# Reshaping a minibinder for a DUF2442 protein

A phenylalanine stands out among the small, polar residues of a loop near the N-terminus of the target, a bacterial DUF2442 domain-containing protein. Its intended partner was a helical minibinder of 85 residues.

Target sequence: MSTSTIDTSFHTASKVSLNDVSLTVDLTDGRTISVPLAWFPRLLHGTPTERQNWRLIAGGTGIHWADLDEDISVENLLSGKSSGESQSSLQKWLALRTSTSPRE

Starting binder: SRRHLEEARILDRRLERLRRRLREAGEPEEAFREEFLRFVRTMLRLRERARDEAERHADFFAAIERIIRRFARELGLEWVHPLVQ

Co-folded model of the target and the binder:
């Protein structure tokens, strides 16, 4: 089964804000969505600088973090979807960061 | 522009990752098909909203069309002209 009962509404982000515990996204229609940062482990494991290096893509339907190679869709946030990355994929990415990135 | 082509490449990679994630979770390809169709509808609506600036976005939507056609062929979906307009 898929959770793909699709909301055909079209939603775009206007602003993204982060702190140590949450990701907050303001939508162009005036709503605000806030979700736990832990829903997206790559963001959780990122430095404050890496978390802030986001940009809107596809007219605001997506958010891309270049330093973390993470993409989040506004539609998935609205649908309550967290990261679908497997634990093994995440651990591989974390290991590569430790071997090639400055320590915090 | 180069930035718009880069955005299309990011979305292409996102679709490939979603497909892999669903497959690893044991989901049938129908689950990815539903998410892909949602992506198609979103891109068509975005194109509609951008029509006054269509030439500025032409490279992006051409790249999106190629992505859509590739996944549609792989899923066995008939690609109909109205989905691209």
């Amino acid at each position: 089964m898929s959770t793909s009962t699709i909301d055909t509404s079209f939603h775009t982000a206007s602003k993204v804000s982060l702190n140590d515990v949450s990701l907050t996204v303001d939508l162009t229609d005036g709503r605000t969505i806030s979700v736990p940062l832990a829903w997206f482990p790559r963001l959780l494991h990122g430095t404050p600088t890496e978390r802030q290096n986001w940009r809107l893509i596809a007219g605001g339907t997506g958010i891309h973090w270049a330093d973390l190679d993470e993409d989040i869709s506004v539609e998935n946030l609205l649908s309550g979807k967290s990261s679908g990355e497997s634990q093994s994929s995440l651990q591989k990415w974390l290991a590569l960061r430790t071997s090639t990135s400055p320590r915090e | 522009s180069r930035r718009h082509l880069e955005e299309a490449r990011i979305l292409d990679r996102r679709l490939e990752r979603l497909r892999r994630r669903l497959r690893e979770a044991g989901e049938p390809e129908e689950a990815f098909r539903e998410e892909f169709l949602r992506f198609v509808r979103t891109m068509l609506r975005l194109r509609e909203r951008a029509r006054d600036e269509a030439e500025r976005h032409a490279d992006f939507f051409a790249a999106i069309e190629r992505i859509i056609r590739r996944f549609a062929r792989e899923l066995g979906l008939e690609w109909v002209h109205p989905l691209v307009q």

Each variant was made from the best design so far, called the baseline, and compared with it. All structures and effects on binding were computational predictions, and none was measured.

## I10->P

I10->P in the binder's first helix was expected to lower affinity. Neither this variant nor the start could be placed reliably on the target, so contacts offered no explanation, although proline often disrupts helices.

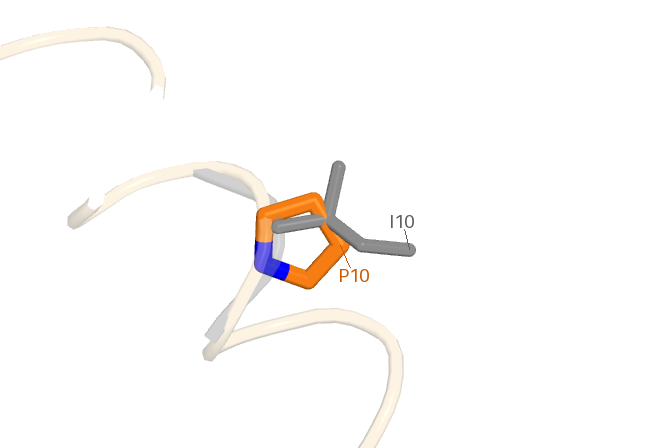
I10->P, with the old binder laid onto the new pose, the old side chain gray and the new one orange; target residues, blue elsewhere, are too distant to appear. These views use one predicted model apiece and draw its polar contacts as dashes; only those that persist from model to model count as bonds in the text.

## L18->R

Predicted binding with L18->R improved greatly. The binder now adopted a well-defined pose, with the new arginine on helix 1 hydrogen bonding to the backbone of target S83. Leucine's side chain cannot make that bond, which may have helped fix the helix against this loop. The variant became the baseline.

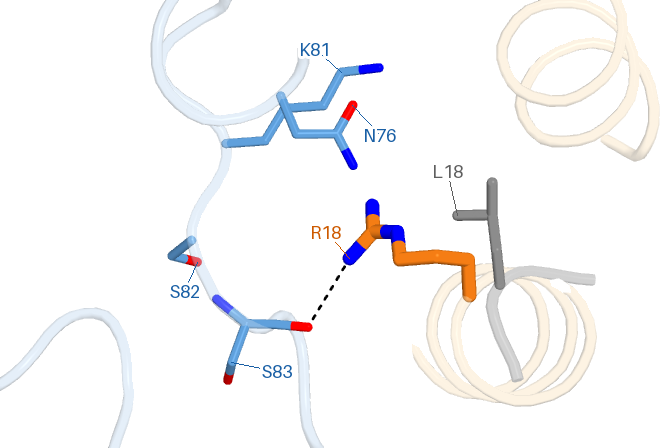
L18->R beside target N76, K81, S82 and S83.

## E7->D

Benchmarked against the baseline, the E7->D variant ranked about equally for predicted binding. The shorter acid on helix 1 still touched target I57 and hydrogen bonded to the A58 backbone. It added a salt bridge to target R55, perhaps offset by binder L11 losing contact with target A58. The baseline stayed.

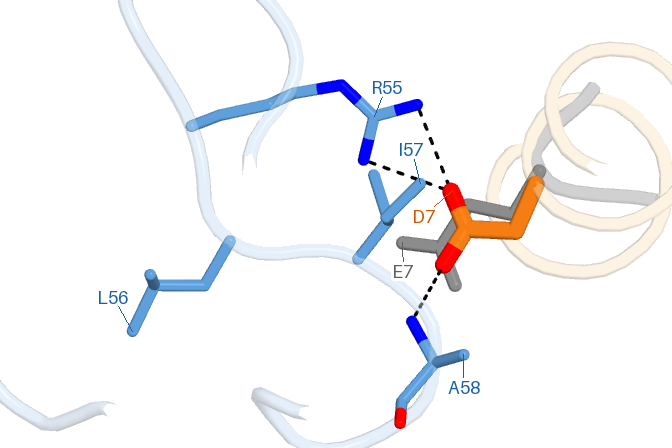
E7->D beside target R55, I57 and A58.

## R17->Q

With R17->Q, the binder's modelled hold loosened sharply, and its pose became uncertain. On helix 1, R17 had formed salt bridges with target D69 and D71 and a hydrogen bond to the D69 backbone. This baseline apparently relied on those links to the acidic strand, which neutral glutamine could not fully replace.

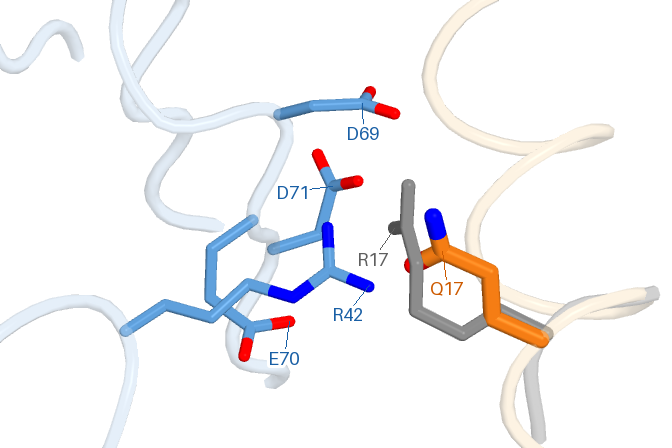
R17->Q laid onto the earlier pose, near target R42, D69, E70 and D71.

## I10->T

I10->T was expected to lower affinity substantially. Binder I10 had nestled against target I57 and H64, and with threonine no dependable pose emerged. The smaller, more polar side chain probably covered that patch poorly.

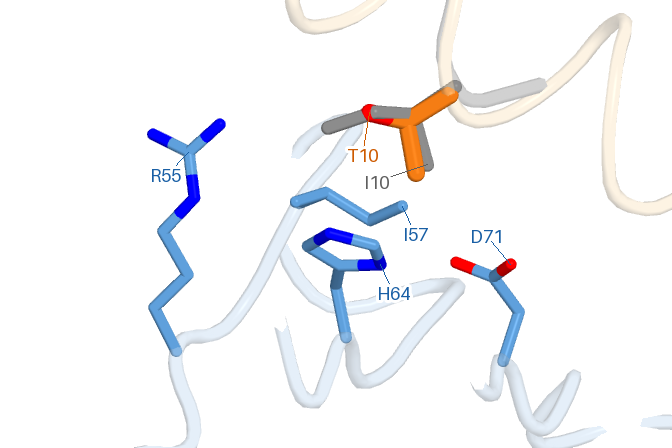
I10->T laid onto the earlier pose, near target I57 and H64.

## F60->W

Predicted binding with F60->W, on helix 3, worsened. Phenylalanine had only grazed target A58, whereas tryptophan rested against it, but binder I10 lost contact with target I57. The larger ring may have nudged helix 1 out of position.

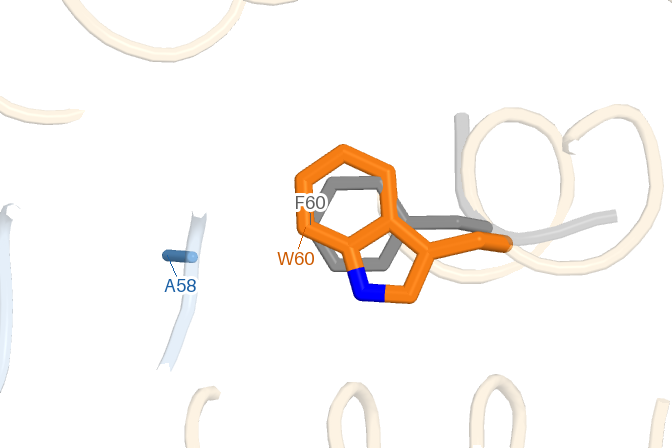
F60->W beside target A58.

## R18->M, R45->E and R49->Q

Against the baseline, the variant with R18->M, R45->E and R49->Q ranked far lower for predicted binding. Methionine gave up the hydrogen bond to target S83. On helix 2, E45 and Q49 still touched target F10, but the salt bridge to target D7 and the bond to the G59 backbone disappeared. Binder E35 also lost its bond to target N76. Any of these losses could have contributed.

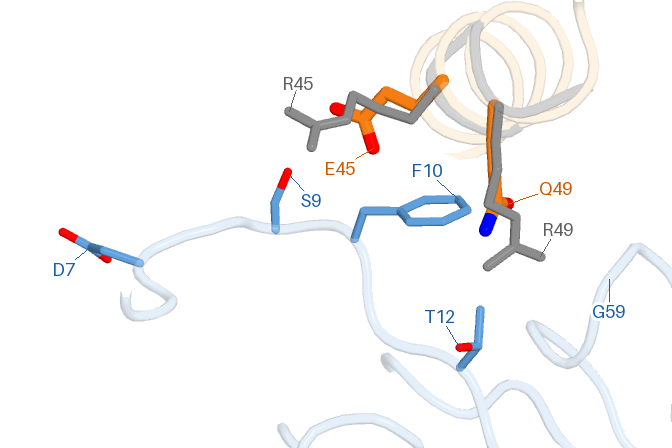
R45->E and R49->Q near target D7, F10 and G59.

## R21->K

With R21->K, the computed hold on the target loosened greatly. From helix 1, R21 had made salt bridges with target E70 and E85, hydrogen bonded to the S83 backbone and lain along G84 and E85. Lysine kept only the packing against E85, and binder E24 and E35 lost hydrogen bonds too. Since the charge was unchanged, arginine's reach and broad guanidinium group probably mattered.

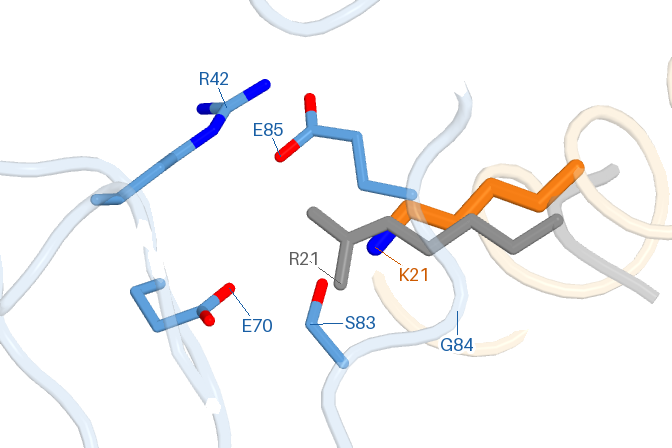
R21->K beside target E70, S83, G84 and E85.

## R18->K, R21->H and R49->N

Together, R18->K, R21->H and R49->N were expected to lower affinity. Binder K18 merely brushed target S82 and S83, H21 retained only packing against target E85, and N49 touched target F10 without bonding to G59. New contacts from binder R38 and T42 to target E75 may have cushioned the losses.

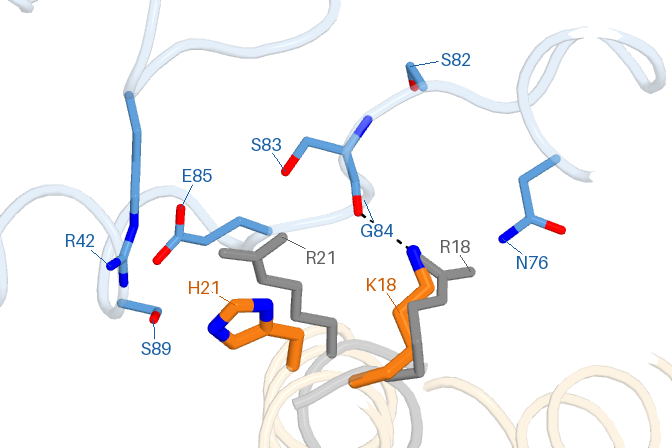
R21->H and R18->K near target S82, S83, G84 and E85.

## R21->E

Predicted binding with R21->E worsened sharply. Glutamate still touched target E85, but put a negative charge where arginine had paired with target E70 and E85, probably causing repulsion. Binder R17 also switched its salt bridging from target D69 and D71 to E70.

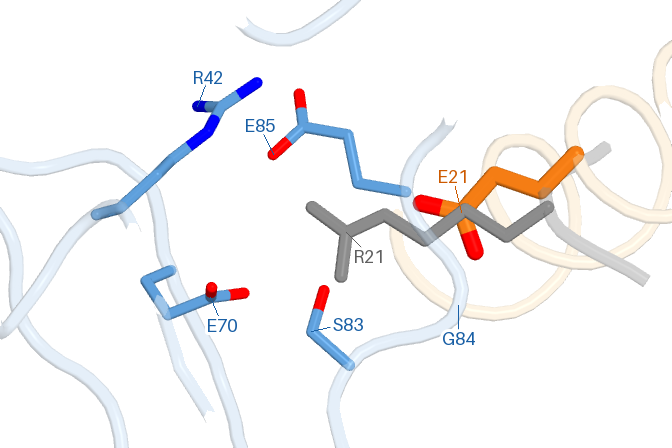
R21->E beside target R42, E70 and E85.

## I10->N

Compared with the baseline, the I10->N variant ranked far lower for predicted binding. With polar asparagine replacing the isoleucine that had met target I57 and H64, the binder had no reliable placement. As with threonine, this suggested a need for nonpolar bulk.

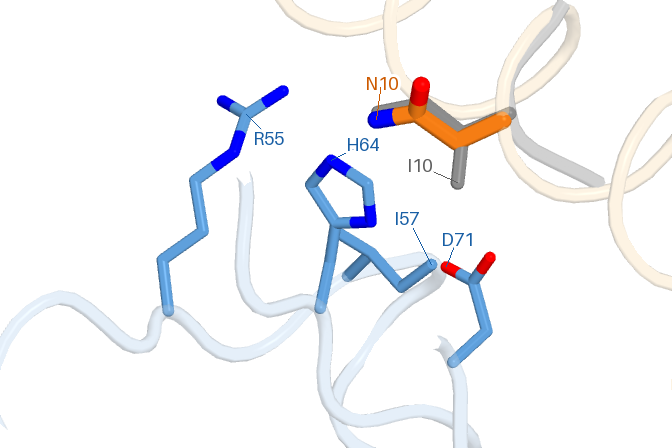
I10->N laid onto the earlier pose, near target I57 and H64.

## E6->N, L11->H and E35->Y

With E6->N, L11->H and E35->Y, the modelled hold loosened severely and no clear pose remained. Binder E6 had only skimmed target R55, but L11 had leaned on target I57 and A58, and E35 on helix 2 had hydrogen bonded to target N76 and paired with K81. Losing the leucine or that charge pair seemed the likelier cause, though neither was tested alone.

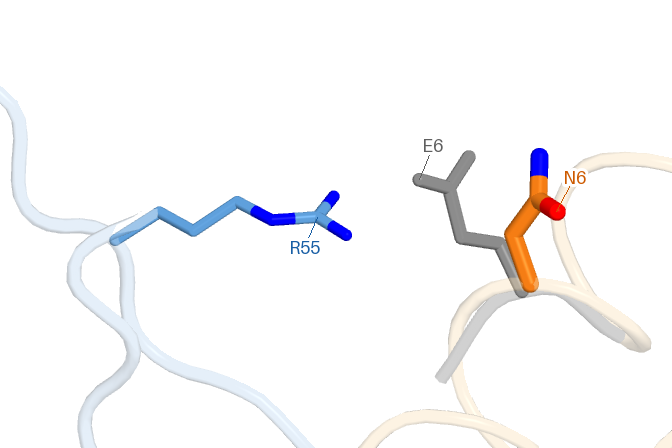
E6->N laid onto the earlier pose, near target R55.

## E7->F, R14->H and E35->P

The combination of E7->F, R14->H and E35->P was expected to reduce affinity greatly. Binder E7 had bonded to the backbone of target A58, R14 had rested on target D71 and S73, and E35 had engaged target N76 and K81. The variant had no trustworthy pose. Proline may also have distorted helix 2, but the effects could not be separated.

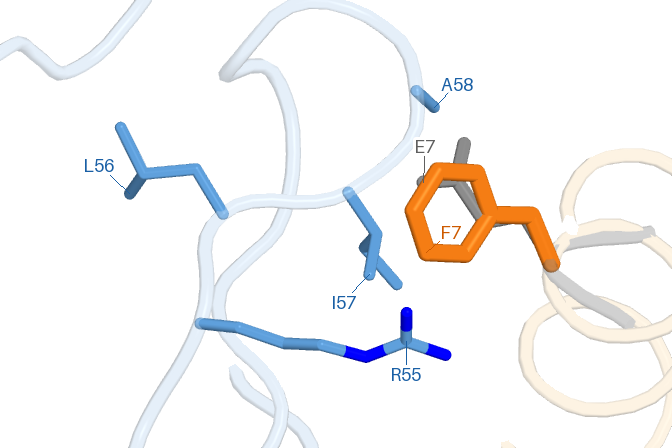
E7->F laid onto the earlier pose, near target R55, I57 and A58.

## E7->D, R38->S and R45->N

Predicted binding with E7->D, R38->S and R45->N improved, and all three entered the baseline. Binder D7 again paired with target R55. On helix 2, S38 removed a positive charge near target K81 and lightly touched E75, while N45 stayed against target F10 but gave up the salt bridge to target D7.

E7->D alone had made little difference, which pointed to the helix 2 mutations or the combination. Relief of repulsion from target K81 was one plausible reason.

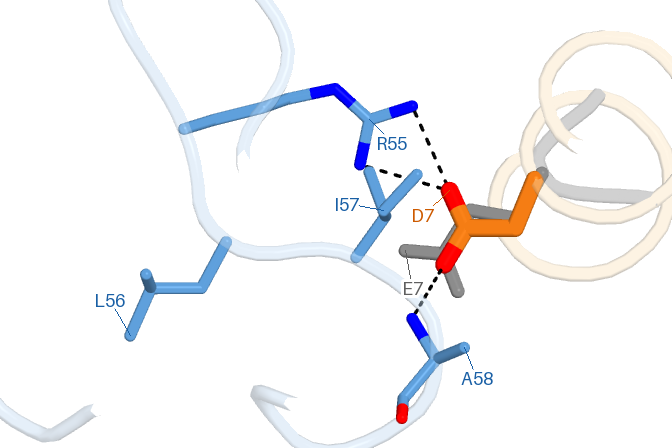
E7->D in the combined variant, beside target R55, I57 and A58.

## R21->N, A25->I and E35->L

Benchmarked against the new baseline, the variant with R21->N, A25->I and E35->L ranked lower for predicted binding. Binder N21 traded arginine's network for contact with target S86, which I25 scarcely reached. L35 lost the links to target N76 and K81. New hydrogen bonds from binder S38 and T42 to target E75 apparently did not make up the difference.

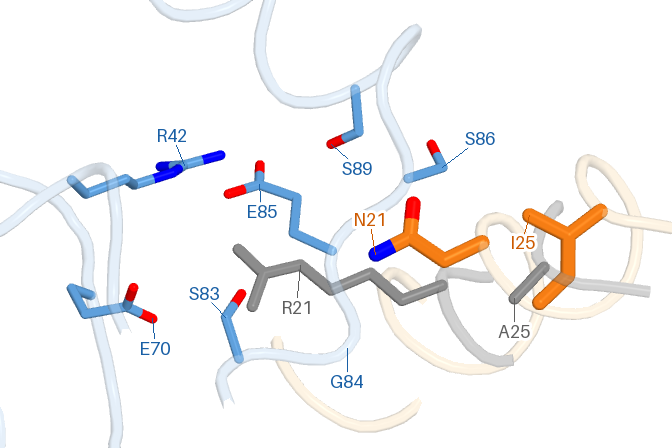
R21->N and A25->I near target E70, E85 and S86.

## R14->Y, R17->Q and R49->A

With R14->Y, R17->Q and R49->A, the predicted hold tightened, and the variant became the baseline. Y14 on helix 1 kept the packing against target D71 and added hydrogen bonds to S73 and N76, a job suited to a ring tipped with a hydroxyl. Binder Q17 lost the salt bridges to target D69 and D71, and A49 kept only slight contact with target S4 and F10.

R17->Q alone had been very damaging in an earlier baseline. Tyrosine may have supplied a replacement anchor, but no variant isolated its contribution.

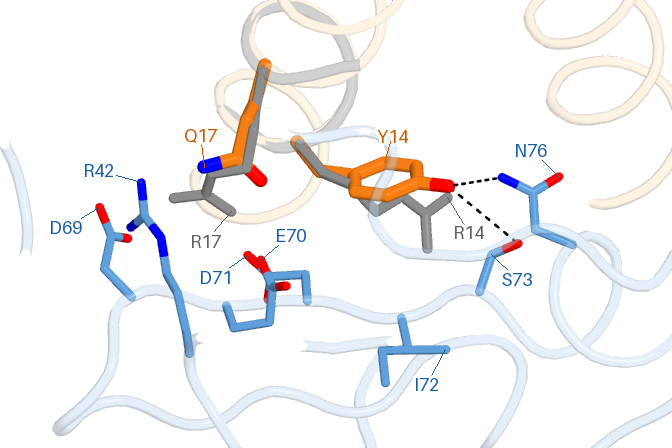
R14->Y and R17->Q near target D69, D71, S73 and N76.

## R3->A, R18->K and S38->R

R3->A, R18->K and S38->R together were expected to lower affinity steeply, and the pose became unreliable. Binder R3 had lain against target R55, R18 had bonded to the backbone of target S83, and S38 had by now formed a hydrogen bond to target E75. Losing these contacts, or returning a positive charge near target K81, could have been responsible.

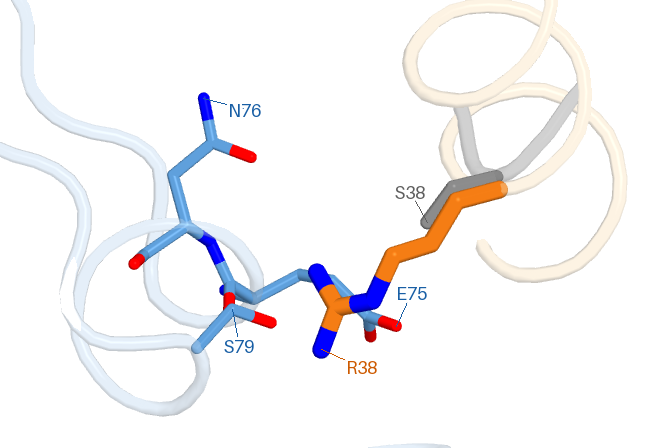
S38->R laid onto the earlier pose, near target E75, N76 and S79.

## R3->P, Q17->K and R51->K

Predicted binding with R3->P, Q17->K and R51->K held about level, so the baseline stayed. P3, at the start of helix 1, removed a like charge near target R55 and settled against A58 and G59. Binder K17 restored salt bridges to target D69 and D71, while K51, in a loop, lost a faint contact with target S4. The contacts did not explain the lack of a gain.

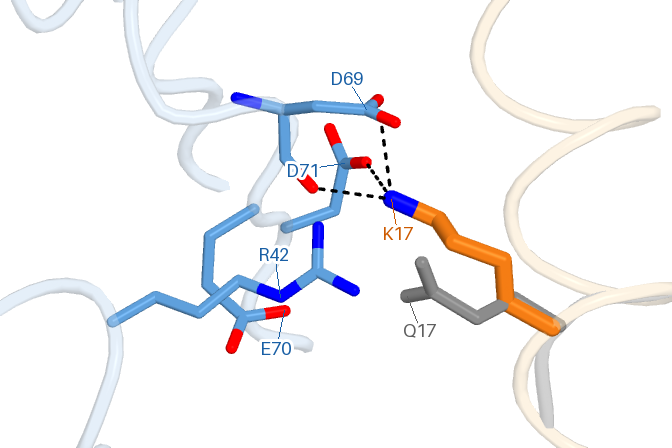
Q17->K beside target R42, D69, E70 and D71.

## The final design

The best design carried E7->D, R14->Y, R17->Q, L18->R, R38->S, R45->N and R49->A. It ranked far above the start for predicted binding and had a confidently modelled interface.

Final binder: SRRHLEDARILDRYLEQRRRRLREAGEPEEAFREEFLSFVRTMLNLREAARDEAERHADFFAAIERIIRRFARELGLEWVHPLVQ

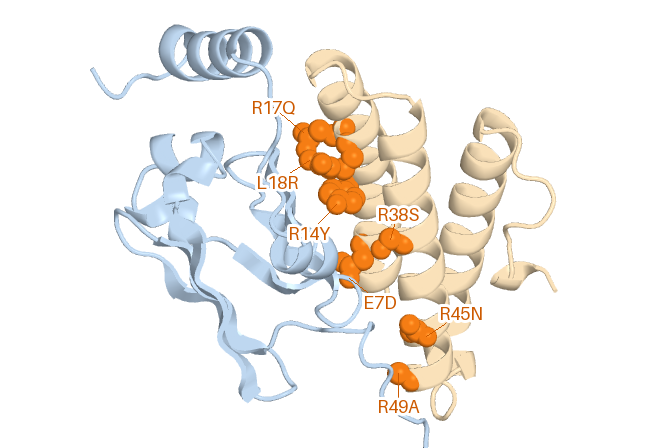
The final complex, with the target pale blue, the binder pale orange and side chains that differ from the start as orange spheres.

## What this target wants from a binder

The predictions favored an interface led by binder helix 1. Arginine at position 18 reached the backbone of target S83, and arginine at 21 joined that loop to target E70, a role even lysine did not fill. Nonpolar I10 and L11 on the binder covered target I57, and either acid served at binder position 7. The target surface around D71 appeared to need an anchor, whether a positive side chain at binder position 17 or, probably, tyrosine at 14.

On helix 2, the favored designs kept glutamate at 35 for target N76 and K81, and placed a small polar serine at 38 beside target E75. Binder T42, N45 and L46 supplied packing around target F10.

The predictions argued against proline or small polar residues at binder position 10, tryptophan at 60 and replacing the arginine at 18 or 21. Less directly, because the evidence came from combined mutations, they also disfavored losing the acid at 35 or putting a positive charge at 38.